Engineer: The target is YojE from Bacillales, possibly a single domain of it. Our binder, a nanobody, sits against two helical stretches and their neighbouring loops.

Target sequence: MNNDYAYLLGQYRQLWNNRRLEGTGSAEDILKEAIRRELKDENAHPRARKRVAEKFYLAVKRLTDSDMPNEDKLFLIDMHCQVYEQIRS

Starting nanobody: QVQLQESGGGLVQAGGSLRLSCAASGSTSSIYVTGWYRQAPGKEREFVAAIFSNGIINYRDSVKGRFTISRDNAKNTVYLQMNSLKPEDTAVYYCAARLKNSTSGLDYWGQGTQVTVSS

The two are predicted to dock like this:
Amino acid sequence: MNNDYAYLLGQYRQLWNNRRLEGTGSAEDILKEAIRRELKDENAHPRARKRVAEKFYLAVKRLTDSDMPNEDKLFLIDMHCQVYEQIRS
Amino acid sequence: QVQLQESGGGLVQAGGSLRLSCAASGSTSSIYVTGWYRQAPGKEREFVAAIFSNGIINYRDSVKGRFTISRDNAKNTVYLQMNSLKPEDTAVYYCAARLKNSTSGLDYWGQGTQVTVSS
């Protein structure tokens, strides 16, 4: 399981143009935090931030449009769902 | 249909270096990612490094700065240069590949090559 998250972190970096990933802890923790920050649009000016639901759609569309193996797409989409639910709760 | 053959394993003293090779044959243009995994006795298989078809590279944190993954497209071969080896790097090293847009969930694995680092 940990090996899958380290690999999946590489997948995430690949889709987001080798985006610098910040954080400490396991690869799972780093990946979930990166997803959380993307869904909250934290790199944008606070007054220009898109809604979490719009960011979720854009992230899922980026995944589905990629050449990524389908199992990897499903896993990352599920992680985005998990993080989205945590944000909403 | 991809076949992977690892080579380059062996016994080395701590601080030494080895270079592993993973030669791919078959439908190699369909490869999305090639990576290295390792498994020590009694432990789970763990990710080491990967190189994606677009050239993006990712490493396990514990090997960053010591290991370098690279690819020679003319030879359909991926390399893992392992420097500053430590006894904890002792494991069977496996090459693995996944294909673009695969629906089968099938990973292709090599047979593995033993790396033993003595103190």
């Amino acid at each position: 399981m940990n090996n899958d998250y380290a690999y999946l972190l590489g997948q995430y970096r690949q889709l987001w143009n080798n985006r610098r990933l910040e954080g400490t802890g396991s690869a799972e923790d780093i990946l979930k935090e990166a997803i959380r920050r993307e869904l909250k649009d934290e790199n944008a000016h606070p007054r220009a931030r898109k809604r979490v639901a719009e960011k979720f759609y854009l992230a899922v569309k980026r995944l589905t449009d990629s050449d990524m193996p389908n199992e990897d797409k499903l896993f990352l989409i599920d992680m985005h769902c998990q993080v989205y639910e945590q944000i909403r709760s | 249909q991809v076949q992977l053959q690892e080579s380059g394993g062996g016994l080395v003293q701590a601080g030494g270096s080895l270079r592993l090779s993973c030669a791919a044959s078959g439908s190699t243009s369909s490869i999305y990612v090639t990576g290295w995994y390792r498994q020590a006795p009694g432990k789970e298989r763990e990710f080491v490094a990967a190189i994606f078809s677009n050239g993006i590279i990712n490493y396990r944190d514990s090997v960053k700065g010591r290991f370098t993954i690279s690819r020679d497209n003319a030879k359909n071969t991926v390399y893992l240069q392992m420097n500053s080896l430590k006894p904890e790097d002792t494991a069977v090293y496996y090459c693995a590949a996944r294909l673009k847009n695969s629906t089968s969930g099938l990973d292709y694995w090599g047979q593995g090559t033993q790396v033993t680092v003595s103190s």

Analyst: The structures are computed, and every change in binding is a prediction rather than a measurement. Numbering runs sequentially along each chain, not by an antibody scheme. Mutated residues are always the binder's, and the partners they touch are the target's. The best design so far serves as the template.

Engineer: What does Phe52→Ile + Ser104→Phe do? Phe52 in CDR2 rests on Tyr7, Gly10 and Gln11, while Ser104 in CDR3 grazes Glu71.

Analyst: The pair is predicted to stabilize the complex and enters the template. Ile52 meets Gln11 and Gln14, and Phe104 covers Asn70, Glu71 and Leu74. Binder Asn101 gains hydrogen bonds to Asp67 and Lys73, while binder Tyr32 loses Gln11. Broader CDR3 contact may help, but neither mutation is isolated.

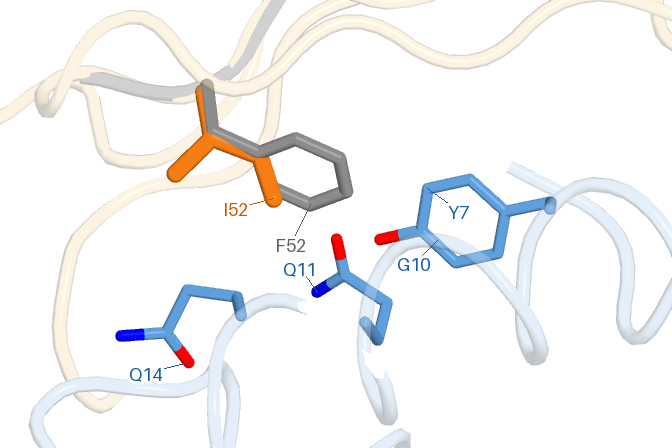
Phe52→Ile beside Tyr7, Gly10, Gln11 and Gln14, with the old side chain gray, the new one orange and target residues blue. These views use one predicted model apiece and draw its polar contacts as dashes; only those that persist from model to model count as bonds in the text.

Engineer: And Arg98→Tyr + Lys100→Asn + Asn101→Tyr in CDR3? Arg98 touches Met1 and Pro69 and forms salt bridges with Glu71 and Asp72. Lys100 leans on Asp67, and Asn101 hydrogen-bonds to Asp67, Asn70 and Lys73.

Analyst: This is predicted to be very harmful. No reliable pose emerges, but removing two positive charges beside acidic residues is a plausible cause.

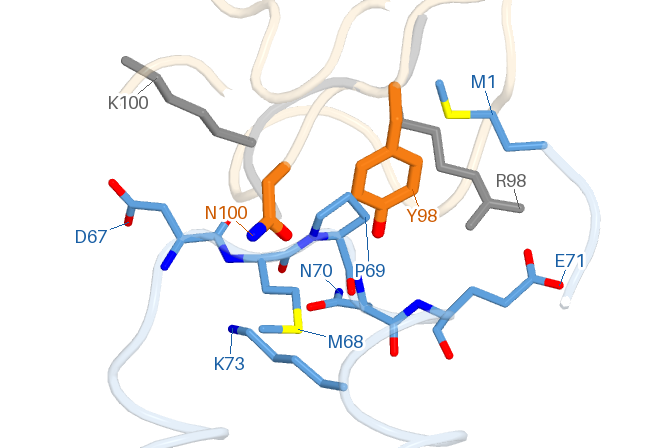
Arg98→Tyr + Lys100→Asn, overlaid on the template's pose near target Asp67, Pro69 and Glu71.

Engineer: What about Asn58→Glu + Asn101→Phe? Asn58 in CDR2 touches Gly10 and hydrogen-bonds to the Ala6 backbone, and Asn101 has that polar network.

Analyst: Strong destabilization is predicted, with no dependable placement. Phenylalanine cannot make asparagine's side-chain hydrogen bonds, though either mutation could contribute.

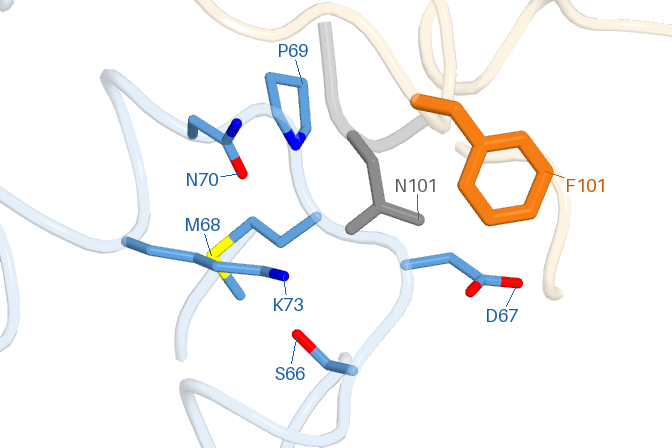
Asn101→Phe, overlaid on the template's pose near target Asp67, Asn70 and Lys73.

Engineer: How does Ile52→Leu + Asp107→Glu fare? Ile52 contacts Gln11 and Gln14, and Asp107 in CDR3 contacts Met1.

Analyst: It is predicted to be harmful. Leu52 keeps only Gln14 and Glu107 has no lasting partner, so even these conservative swaps seem to loosen the fit.

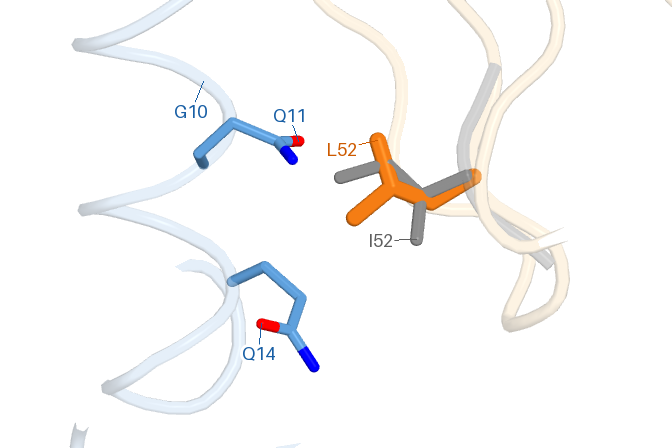
Ile52→Leu beside target Gly10, Gln11 and Gln14.

Engineer: Take Arg98→Trp + Ser102→Ile + Asp107→Trp. Arg98 has its salt bridges, Ser102 in CDR3 bonds backbone to backbone with Asn70, and Asp107 touches Met1.

Analyst: Together they are predicted to destabilize the complex severely. The binding geometry is uncertain, though lost charge pairing and added bulk are reasonable suspects.

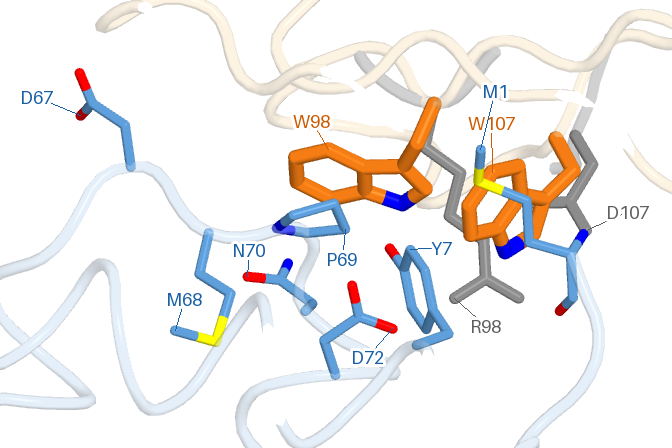
Arg98→Trp + Asp107→Trp, overlaid on the template's pose near target Met1, Pro69 and Asp72.

Engineer: And Lys100→Leu alone, where the lysine lies against Asp67?

Analyst: That is predicted to do great harm, and it leaves no trustworthy pose. The lysine's charge may suit this acidic surface more than its modest contact suggests.

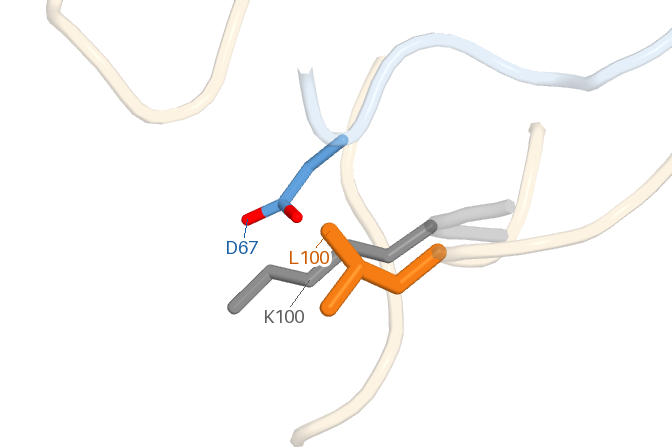
Lys100→Leu, overlaid on the template's pose near target Asp67.

Engineer: What about Asn101→Phe by itself, at the residue bonded to Asp67, Asn70 and Lys73?

Analyst: It is predicted to destabilize the complex. Its contacts cannot be assigned with confidence, but a small polar side chain probably suits this spot better than a ring.

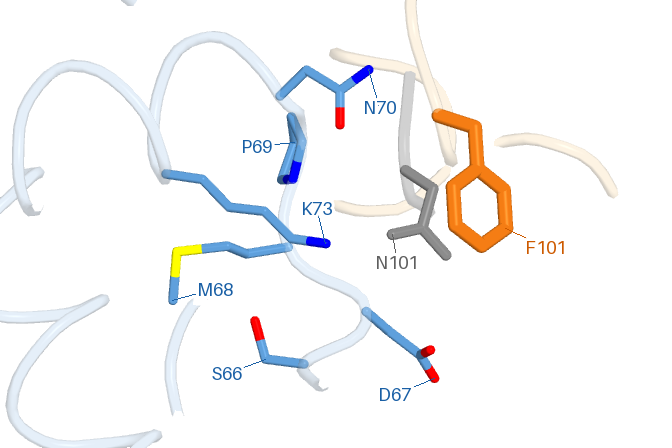
Asn101→Phe beside target Asp67, Asn70 and Lys73.

Engineer: Consider Tyr32→Leu + Asp107→Phe. Tyr32 in CDR1 hydrogen-bonds to Gln14 and lies against Asp67, Met68 and Pro69, and Asp107 meets Met1.

Analyst: This mutant is predicted to be very harmful and has no convincing pose. Leucine's inability to supply that hydrogen bond may matter, as may the second mutation.

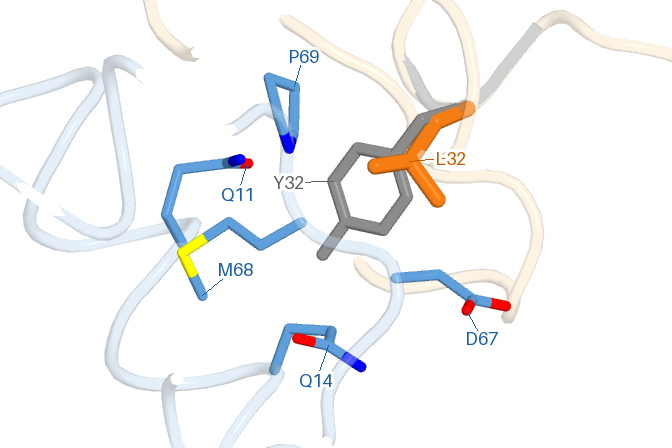
Tyr32→Leu, overlaid on the template's pose near target Gln14, Asp67, Met68 and Pro69.

Engineer: And Asn54→Gln + Asn101→Asp + Ser102→Arg? Asn54 in CDR2 brushes Gln14, while the other two bond along the target's Asp67 to Lys73 stretch.

Analyst: A large destabilization is predicted, and the arrangement is unresolved. Binder Asp101 might repel target Asp67.

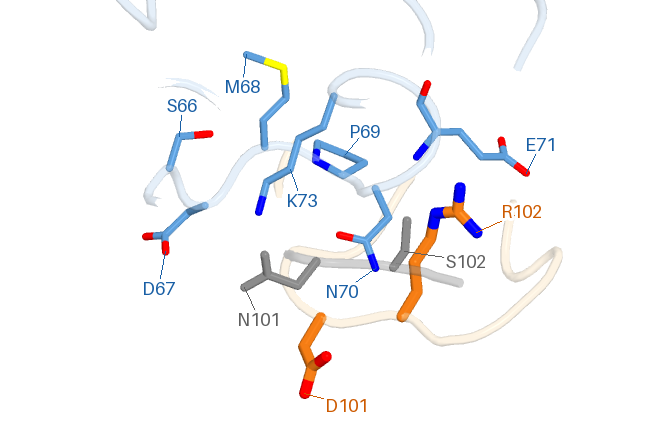
Asn101→Asp + Ser102→Arg beside target Asp67, Asn70, Glu71 and Lys73.

Engineer: What of Ile56→Val + Ile57→Val + Phe104→His? In CDR2, Ile56 touches Gln14 and Asn18, and the Ile57 backbone bonds to Arg13. Phe104 covers Asn70, Glu71 and Leu74.

Analyst: The set is predicted to be harmful. Val56 keeps both partners, but Val57 only skims Arg13 and His104 only skims Glu71. Those losses apparently outweigh binder Tyr32 regaining its bond to Gln11.

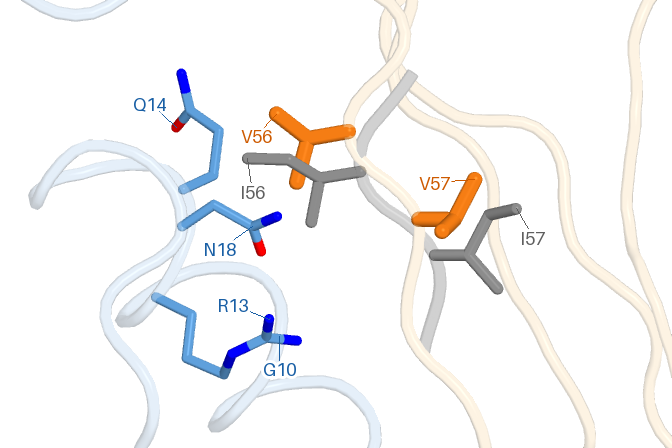
Ile56→Val + Ile57→Val beside target Arg13, Gln14 and Asn18.

Engineer: How about Tyr32→Gln + Gly35→Met + Asn58→Glu? Tyr32 spans Gln14 and the Asp67 to Pro69 loop, Gly35 in CDR1 has no steady partner, and Asn58 contacts Ala6 and Gly10.

Analyst: This is predicted to be helpful, and all three join the template. Gln32 hydrogen-bonds to Gln11 and Gln14 while keeping the loop contacts, and Met35 reaches Tyr7. Glu58 lies along Ala6, Leu9 and Gly10 and forms a salt bridge with Arg13. Binder Asn101 loses one bond to Asp67. The new packing and charge pairing probably help, but the credit cannot be divided.

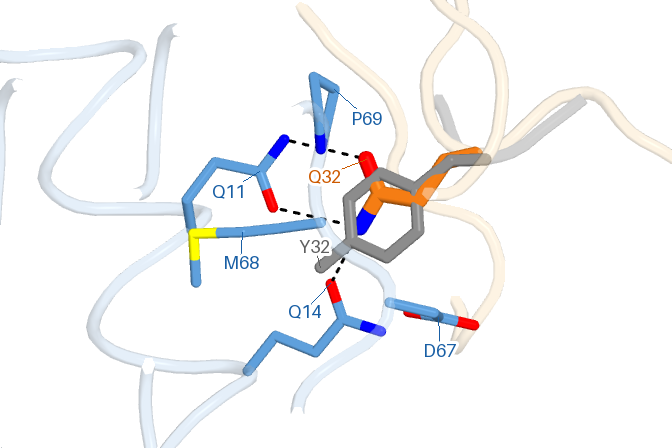
Tyr32→Gln beside target Gln11, Gln14, Asp67, Met68 and Pro69.

Engineer: What does Ile52→Phe do here? Ile52 now touches Gly10, Gln11 and Gln14.

Analyst: The reversion is predicted to stabilize the complex and is kept. Phe52 sits on Tyr7, Gly10 and Gln11. Aromatic contact with Tyr7 may more than repay binder Gln32 losing its bond to Gln14.

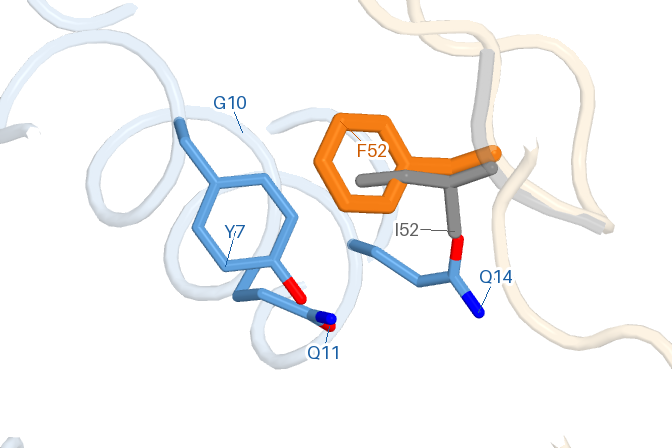
Ile52→Phe beside target Tyr7, Gly10, Gln11 and Gln14.

Engineer: And Phe104→Ser, where the ring covers Asn70, Glu71 and Leu74?

Analyst: It is predicted to be harmless but no gain, so the template keeps Phe104. Ser104 has no stable contact, and backbone bonds from binder Asn101 to Asn70 and binder Gly105 to Glu71 disappear. The contacts don't explain why this costs so little.

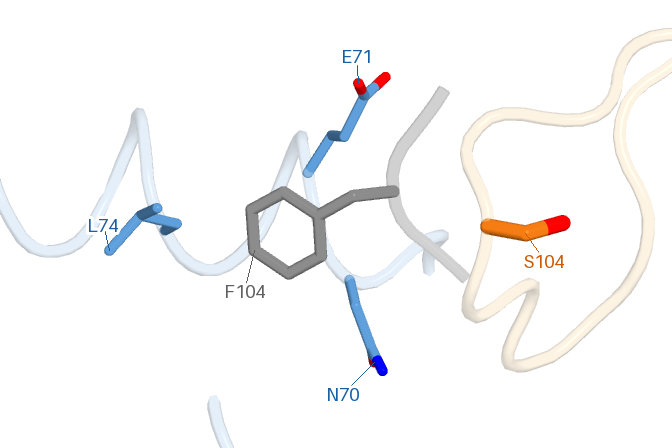
Phe104→Ser beside target Asn70, Glu71 and Leu74.

Engineer: Take Phe52→Leu + Ser102→Met. Phe52 rests on Tyr7, Gly10 and Gln11, and Ser102 pairs with the Asn70 backbone.

Analyst: These are predicted to destabilize the complex greatly. Leu52 trades Tyr7 for Gln14, Met102 keeps the backbone bond and adds Pro69, and binder Gly105 loses its bond to Glu71. Leaving Tyr7 is a likely cost, though Met102 may share the blame.

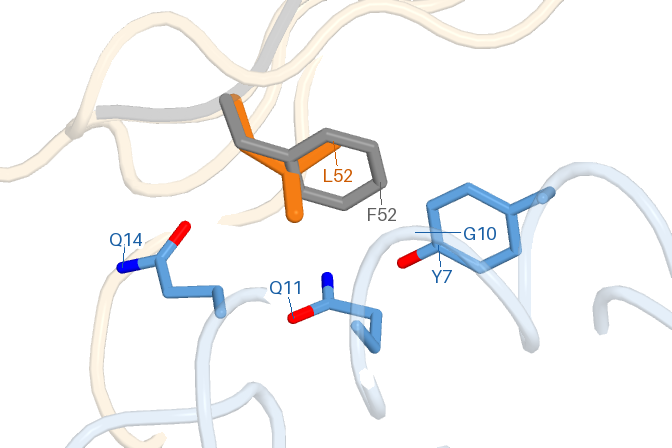
Phe52→Leu beside target Tyr7, Gly10, Gln11 and Gln14.

Engineer: What about Gln32→Tyr + Phe104→Ser? Gln32 bonds to Gln11 and touches Asp67, Met68 and Pro69, and Phe104 covers Asn70, Glu71 and Leu74.

Analyst: The combination is predicted to be very harmful. Tyr32 adds Gln14, but Ser104 has no steady partner. Binder Arg98 gains Tyr7 but loses its Glu71 salt bridge, and binder Asn101 loses Asn70 and Lys73. Since Phe104→Ser alone is neutral, tyrosine seems to unsettle CDR3 in this template, perhaps only alongside serine.

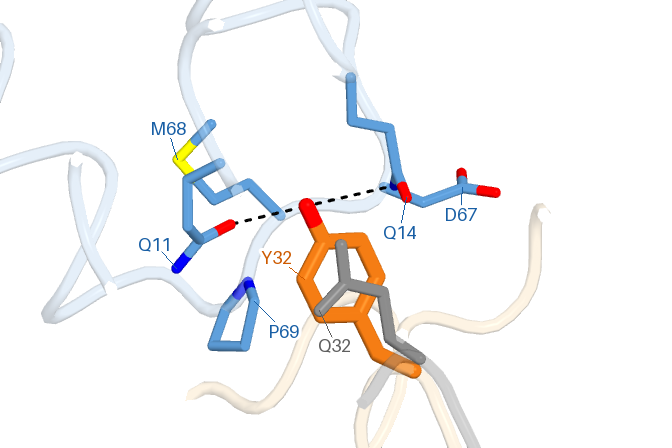
Gln32→Tyr beside target Gln11, Gln14, Asp67, Met68 and Pro69.

Engineer: And Val33→Met in CDR1, where valine lies against Tyr7?

Analyst: Severe destabilization is predicted, without a credible pose. The longer side chain may simply lack room.

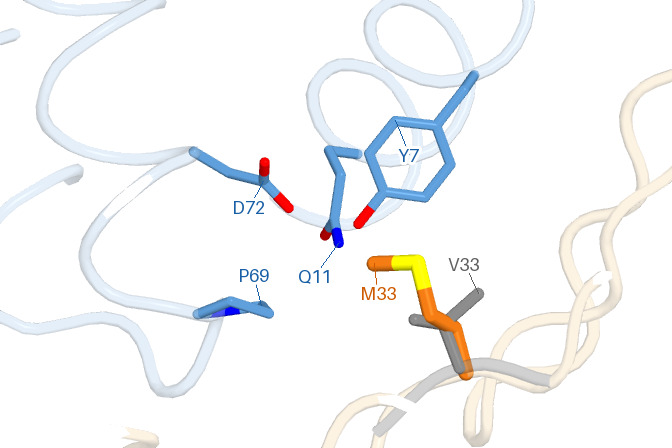
Val33→Met, overlaid on the template's pose near target Tyr7, Gln11, Pro69 and Asp72.

Engineer: Which design comes out best?

Analyst: The one carrying Tyr32→Gln + Gly35→Met + Asn58→Glu + Ser104→Phe, with Phe52 restored. Its complex is predicted to be far more stable than the starting one, with moderate confidence in the interface.

Its sequence: QVQLQESGGGLVQAGGSLRLSCAASGSTSSIQVTMWYRQAPGKEREFVAAIFSNGIIEYRDSVKGRFTISRDNAKNTVYLQMNSLKPEDTAVYYCAARLKNSTFGLDYWGQGTQVTVSS

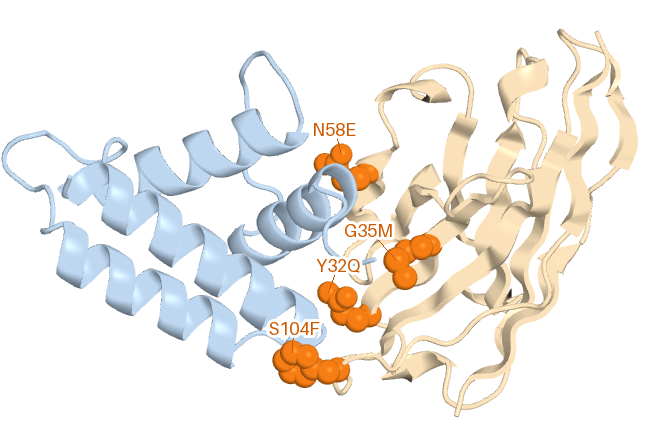
The final complex, with the target pale blue, the binder pale orange and side chains that differ from the start as orange spheres.

Engineer: So what does this target want from a binder?

Analyst: Around target Tyr7, the predictions favor hydrophobic packing from the binder's aromatic Phe52, compact Val33 and framework Phe47. They also favor, as a group, Met35 reaching Tyr7, polar Gln32 facing Gln11 and acidic Glu58 opposite Arg13. Along the target's Asp67 to Lys73 stretch, they favor a CDR3 with positive Arg98 and Lys100, small polar Asn101 and the backbone bond from Ser102, while the ring at 104 appears dispensable on its own. They argue against lengthening Val33, making position 52 aliphatic, or trading those charged and polar CDR3 residues for hydrophobic bulk.